Biochemist: The target is a YpoC-like domain-containing protein.

Target sequence: MVNIQIPSSFQHEIFYTVTQIEVDEKTDRQTAALSHPFWYEIAYDNGIAGTPPWQENINQHIKAFMQWWEEHLPFLDECWDERDKEKAAPYMRLGLAHWLCTLFWMNERPVPSAKPEELIAESRQLAHKPINVEERLGFLLEYPNYFHSYLQLKELYTEVKKKEALAKRSRNHE

Starting minibinder: MTAAEILIRRKVEKSKDWYKENGAKIDLFIENDQLTVRLTKGDKEKAIGVNDIPDSKAKDPLFKYLVALVELDKEFGLR

Structure prediction before any mutation:
């Protein structure tokens, strides 16, 4: 087991209320990233080496998050049909974190923090982003575990899939 | 009917069955020249005008509606 420190910038009631987590040292990077909000940002703050996903193989890392989301849609649909927000909550948490990573990484940047004001302000600066991203993020971060937030997040995943296709082309034309 | 009202009506239709399965009903109507959402469950009902949501919470009419709806969900325990 490896002890990972959660930077203060990533401490927030939605994502991390603890200052550290333990992760099995045998866990590969992709499994860790799918299971822990903002894994790569936090790992880099802890001095874990490797090429950042916002610098190389961006599309492959983003596709893994989108595939995770698509694979969990039937499960989440069922959770909300049963009004079981407690069962939905861990996957809404991961889904929101993965979406934020997707948004920032396709613009070649790490997620800057888990703090809502900073997330919203920094999302405004991004070249590739959904329409009205500031209001949509503000809504999700204020009401993260509601049915209407799940519906909004589904739309946002569809939209960033299209935006990544455009961002990928821009990256390749340098 | 405004473009924002059209979008809001479509969002309501997507969620209507979800409310009905929880013994609730949502209604959209015009009151005091503004779009108003009402939630009814049992003998309790409450309505919120879209324009009553302050710009500090949302500026876009669609998001004013979503905030109003979530605030009603909170009050009725529909999380």
């Amino acid at each position: 087991m490896v002890n990972i420190q959660i930077p203060s910038s990533f401490q927030h009631e939605i994502f991390y209320t603890v200052t550290q987590i333990e992760v099995d040292e045998k866990t590969d990077r992709q499994t860790a990233a799918l299971s822990h909000p903002f894994w790569y940002e936090i790992a880099y703050d802890n001095g874990i080496a490797g090429t950042p996903p916002w610098q190389e193989n961006i599309n492959q890392h983003i596709k893994a998050f989108m595939q995770w989301w698509e694979e969990h849609l039937p499960f989440l649909d069922e959770c909300w049909d049963e009004r079981d927000k407690e069962k939905a909550a861990p996957y809404m948490r991961l889904g929101l974190a993965h979406w934020l990573c997707t948004l920032f990484w396709m613009n070649e940047r790490p997620v800057p923090s888990a703090k809502p004001e900073e997330l919203i302000a920094e999302s405004r600066q991004l070249a590739h982003k959904p329409i009205n991203v500031e209001e949509r993020l503000g809504f999700l971060l204020e009401y993260p575990n509601y049915f209407h937030s799940y519906l909004q997040l589904k739309e946002l995943y569809t939209e960033v899939k299209k935006k990544e296709a455009l961002a990928k082309r821009s990256r390749n034309h340098e | 009917m405004t473009a924002a009202e059209i979008l809001i009506r479509r969002k309501v239709e997507k969620s209507k069955d979800w409310y009905k399965e929880n013994g609730a009903k949502i209604d959209l109507f015009i009151e005091n020249d503004q779009l108003t959402v009402r939630l009814t469950k049992g003998d309790k009902e409450k309505a919120i005008g879209v324009n009553d949501i302050p710009d500090s919470k949302a500026k876009d009419p669609l998001f004013k509606y979503l905030v109003a709806l979530v605030e009603l969900d909170k009050e009725f325990g529909l999380r």

Structural biologist: All the structures and binding effects here are computed predictions, not measurements.

Biochemist: How do you rate D60E as a change to the starting binder, our first reference?

Structural biologist: Neutral, most likely, so the reference stays. Asp60, in a binder loop, hydrogen-bonds to the target's Asn132 and, through its backbone, to Glu135. The longer glutamate keeps the backbone bond and rests against Glu135, but gives up Asn132 and brings two negative charges together. The binder's Glu71 also loses its hydrogen bond to the target's Tyr143.

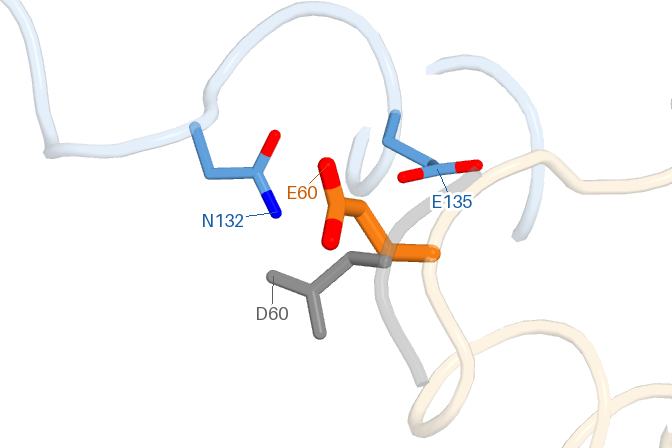
D60E near the target's Asn132 and Glu135, with the old side chain in gray, the new one in orange and target residues in blue. Only one of the repeated predictions is pictured each time, with dashes for its possible hydrogen bonds; only those that persist from model to model count as bonds in the text.

Biochemist: True or false: D60Y strengthens binding.

Structural biologist: False; predicted binding gets weaker, and Asp60 stays. Where aspartate bonds to the target's Asn132 and Glu135, tyrosine cannot be placed reliably. The ring may be too bulky for this loop, though an uncertain structure cannot establish that.

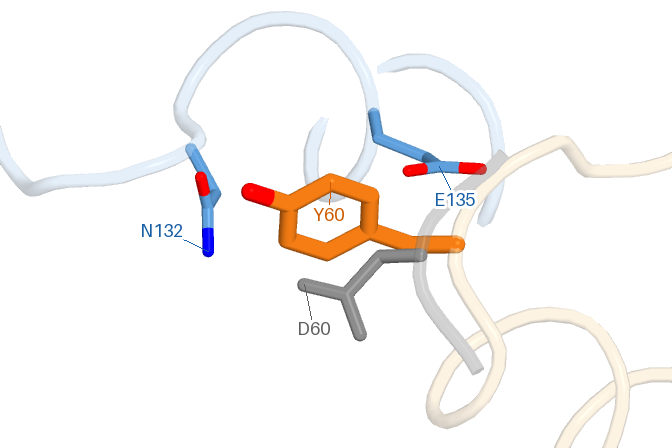
D60Y with the target's Asn132 and Glu135.

Biochemist: Does W18E make this a weaker binder?

Structural biologist: No, computed binding is about the same, and the reference keeps Trp18. From the binder's first helix, it hydrogen-bonds to the backbone of the target's Trp80 and lies against Phe147. Glutamate only grazes Phe147, and the binder's Lys11 loses a salt bridge to the target's Glu155. New hydrogen bonds may compensate, from the binder's Arg79 to the Trp80 backbone and its Lys57 to the target's Tyr143.

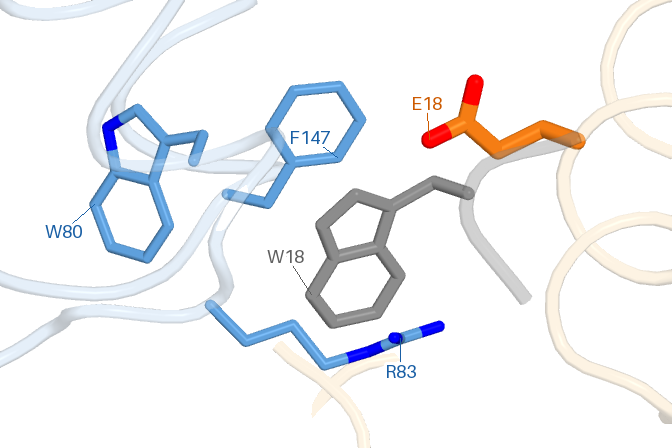
W18E with the target's Trp80, Arg83 and Phe147.

Biochemist: Is R79D a gain-of-affinity mutation?

Structural biologist: Yes, predicted affinity improves, and this becomes the reference. Arg79, the binder's last residue, lies against the target's Tyr146 and Lys85, putting two positive charges side by side. Aspartate keeps the Tyr146 contact. No salt bridge to Lys85 appears in this model, so relief from repulsion is the likely benefit.

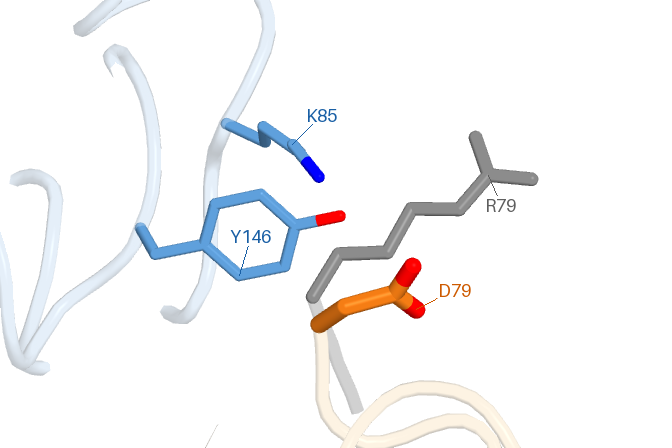
R79D with the target's Lys85 and Tyr146.

Biochemist: Suppose I say E21K would impair recognition of the target. True?

Structural biologist: Not true; recognition is expected to improve. Glu21, on the binder's first helix, only brushes the target's Arg83, whereas lysine forms a salt bridge with the target's Asp81. Reversing the charge seems to give that acidic residue a partner, and Lys21 joins Asp79 in the reference.

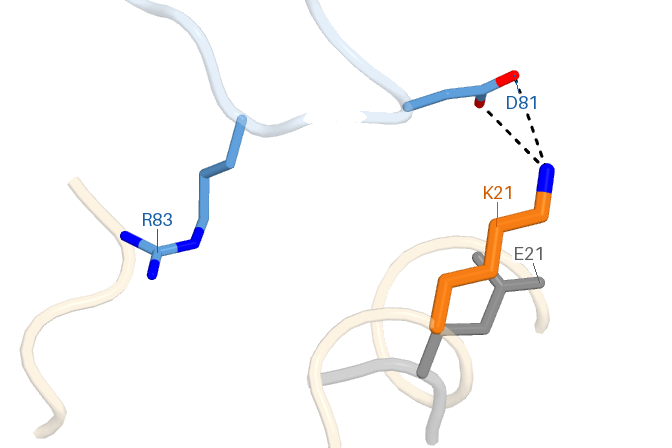
E21K with the target's Asp81 and Arg83.

Biochemist: What's the effect of L69H on binding?

Structural biologist: Negative, by prediction, so Leu69 stays. This leucine on the binder's second helix sits against the target's His148. Histidine keeps that contact and adds a hydrogen bond, but the binder's Tyr19 loses its own bond to His148, and its Trp18 lets go of the target's Trp80 and Phe147. Those losses apparently outweigh the polar contacts gained here and elsewhere.

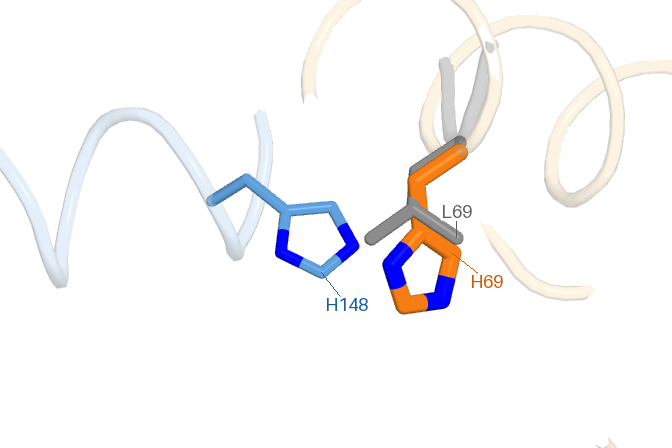
L69H with the target's His148.

Biochemist: How would you rate K59Y?

Structural biologist: Most likely harmful to modelled binding, so it is set aside. Either residue at this binder loop position bonds to the target's Glu135 through its backbone, which doesn't explain the difference. The cost may be indirect: the binder's Asp60 loses contacts with the target's Asn132 and Glu135, and its Leu66 parts from the target's Gln152.

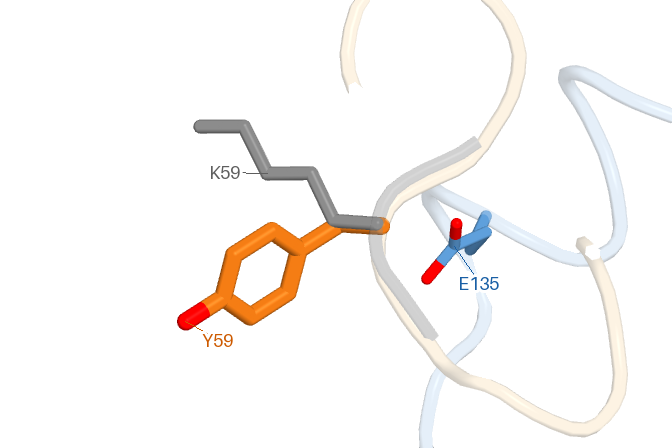
K59Y with the target's Glu135.

Biochemist: True or false: K21N strengthens binding.

Structural biologist: False; computed binding weakens, and Lys21 stays. Asparagine is shorter and uncharged, so the salt bridge to the target's Asp81 disappears, and no lasting contact replaces it. That supports the idea that the positive charge itself is useful here.

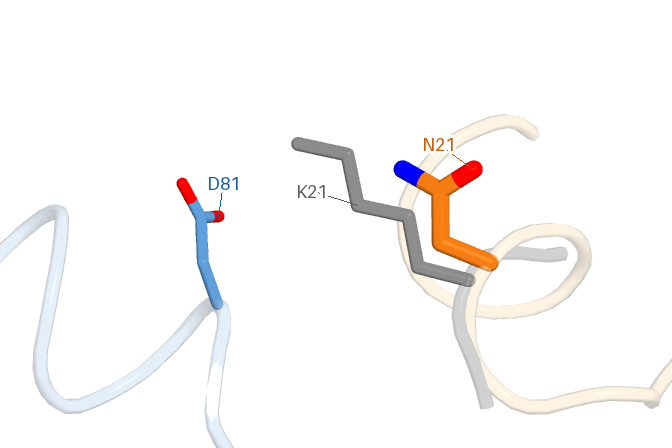
K21N with the target's Asp81.

Biochemist: Does W18M weaken the binder's hold on the target?

Structural biologist: Yes, the predicted hold is weaker, so Trp18 remains. In this reference it touches the target's Arg83 and Phe147 and hydrogen-bonds to the Trp80 backbone. Methionine, lacking the broad ring and its NH donor, keeps only Phe147. Yet glutamate loses that bond too and is tolerated in the starting design, so tryptophan's value may depend on the surrounding sequence.

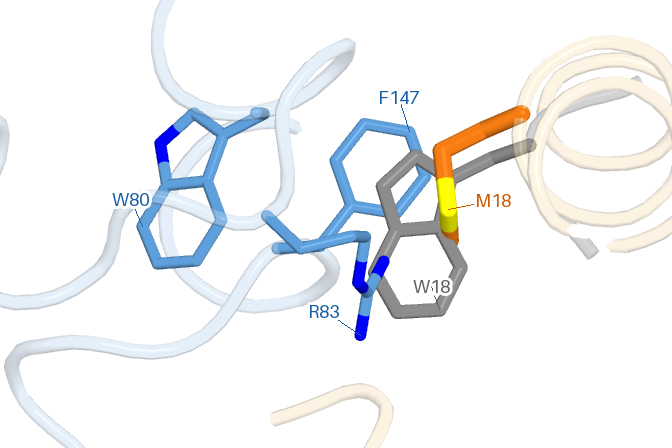
W18M with the target's Trp80, Arg83 and Phe147.

Biochemist: Does V67E bring a gain in affinity?

Structural biologist: No, modelled affinity is essentially unchanged, and the reference keeps valine. Val67, on the binder's second helix, touches the target's Phe139, while glutamate reaches both Phe139 and Tyr143. Its methylene groups may stand in for valine, but the extra contact brings no evident advantage.

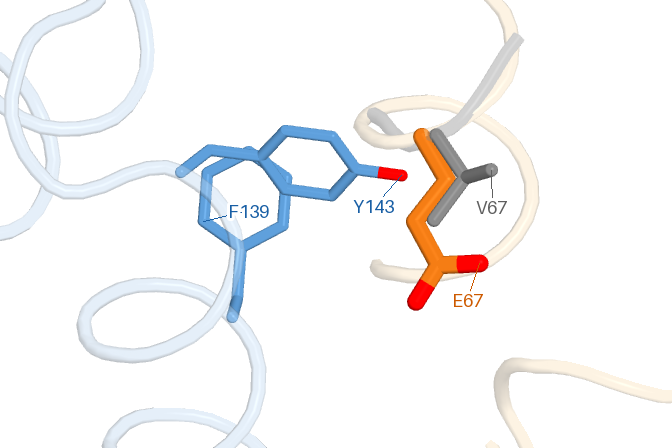
V67E with the target's Phe139 and Tyr143.

Biochemist: D60G and L66W together would impair recognition. True?

Structural biologist: Not true; predicted recognition improves, and both enter the reference. Glycine gives up the loop's hydrogen bond to the target's Asn132 and hardly meets Glu135. On the second helix, tryptophan keeps leucine's contacts with the target's Phe139 and Gln152 and adds Arg136. The binder's Leu62 now touches Asn132 and makes a backbone hydrogen bond to Glu135, while its Phe63 loses packing against Glu135 and Arg136. This round alone cannot tell us which mutation helps.

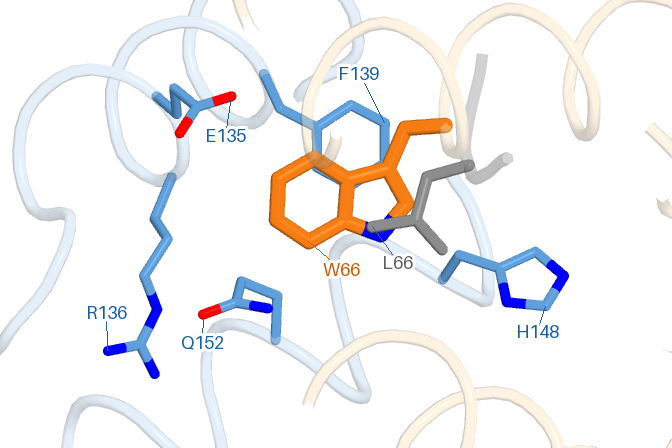
L66W with the target's Glu135, Arg136, Phe139, His148 and Gln152.

Biochemist: What does the reversal W66L do to binding?

Structural biologist: Positive, as computed, giving a new reference. Leucine retains the target's Phe139 while giving up Arg136 and Gln152. The binder's Leu62 picks up Arg136 and its Phe63 settles back against Glu135, perhaps because the smaller residue leaves them room. This design differs from the reference before the double mutation only by D60G, so glycine earns the credit for that gain, possibly by letting the loop bend more freely.

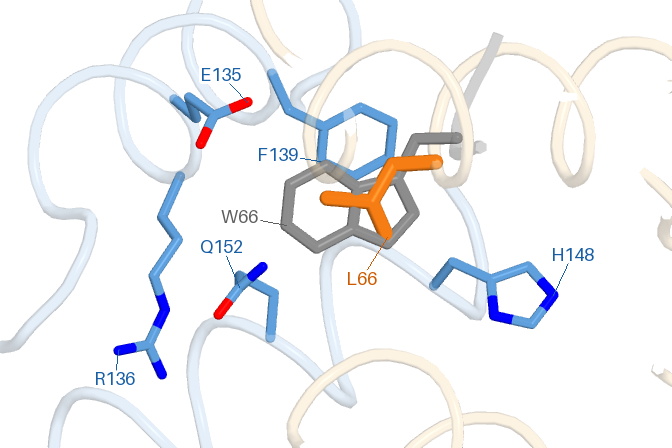
W66L with the target's Glu135, Arg136, Phe139, His148 and Gln152.

Biochemist: How do you rate L66K at the same position?

Structural biologist: Very harmful, most likely: predicted binding falls sharply, and Leu66 stays. Lysine still touches the target's Phe139, but the binder's Leu62 loses the target's Arg136, and its Phe63 loses both packing and a backbone bond with Glu135. A positive charge is probably costly in this largely nonpolar patch, especially near Arg136.

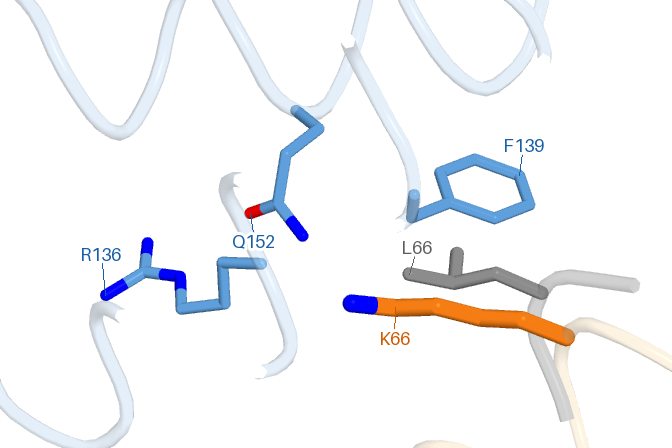
L66K with the target's Arg136, Phe139 and Gln152.

Biochemist: True or false: K11A strengthens binding.

Structural biologist: True, modelled binding improves, and Ala11 is carried forward. Lys11, on the binder's first helix, makes a salt bridge with the target's Glu155 but sits close to its positive Arg136. Alanine only skims the target's His148, Leu151 and Gln152, while the binder's Arg10 takes over the salt bridge and its Lys14 also meets Glu155. The likely gain is removing repulsion while Glu155 still has a partner.

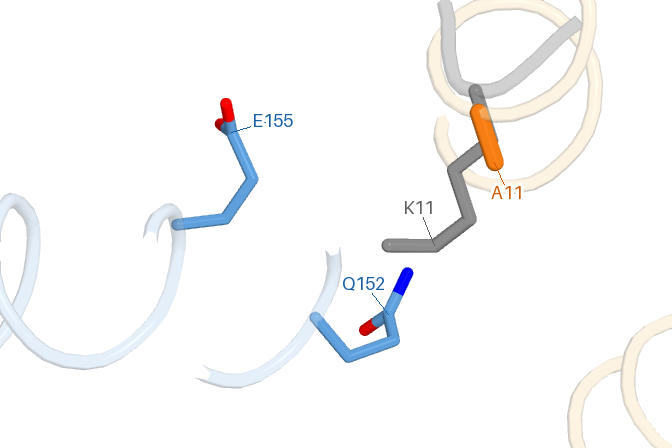
K11A with the target's Gln152 and Glu155.

Biochemist: Do A11L and G60S together make a weaker binder?

Structural biologist: Yes, weaker by prediction, so neither is kept. Each replaces a faint contact with a firmer one: leucine rests against the target's Leu151, and serine hydrogen-bonds to its Glu135. However, the binder's Leu62 and Phe63 lose their backbone bonds to Glu135, and its Leu7 leaves the target's Asn132. Those losses may explain the result, but neither mutation can be blamed separately.

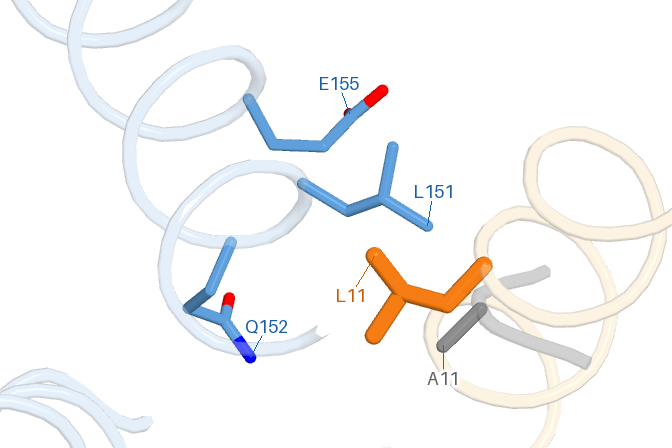
A11L with the target's Leu151, Gln152 and Glu155.

Biochemist: Which design comes out best overall?

Structural biologist: The one carrying K11A, E21K, D60G and R79D. Its predicted binding is far better than the starting design's, and its interface is modelled with confidence.

Final sequence: MTAAEILIRRAVEKSKDWYKKNGAKIDLFIENDQLTVRLTKGDKEKAIGVNDIPDSKAKGPLFKYLVALVELDKEFGLD

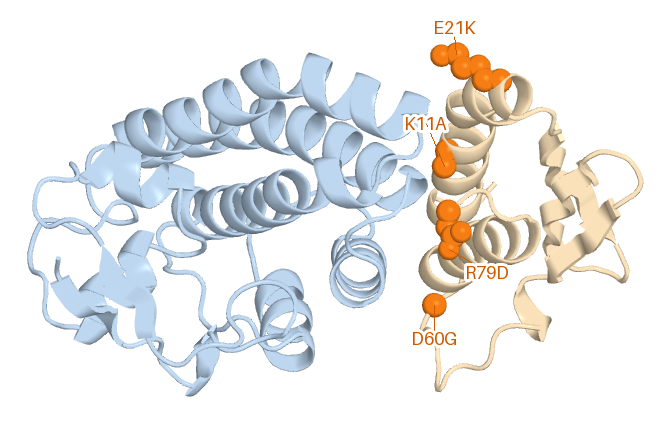
The final complex, with the target in pale blue, the binder in pale orange and side chains that differ from the start as orange spheres.

Biochemist: So what does this target want from a binder?

Structural biologist: The predictions favor a nonpolar face on the binder's second helix, where Phe63, Leu66, Leu69 and Val70 cover the target's Phe139, Tyr143, Tyr146 and His148. Leucine is the preferred residue among those tried at 66 and 69, while 67 accepts valine or glutamate. Glycine is favored at 60, just ahead of where the binder's Leu62 and Phe63 make backbone bonds to the target's Glu135.

On the first helix, Trp18, Tyr19 and Asn22 supply hydrogen bonds to the target's Trp80, His148 and Arg83, respectively. The predictions also favor matching charges locally: lysine at 21 for the target's Asp81, aspartate over arginine at 79 near its Lys85, and a small neutral residue at 11, leaving the binder's Arg10 and Lys14 to pair with the target's Glu155.

They argue most strongly against lysine at 66, and also against histidine at 69, tyrosine at 59 or 60, methionine at 18 and asparagine at 21. An added contact is no guarantee of better predicted binding, particularly when neighboring residues lose theirs.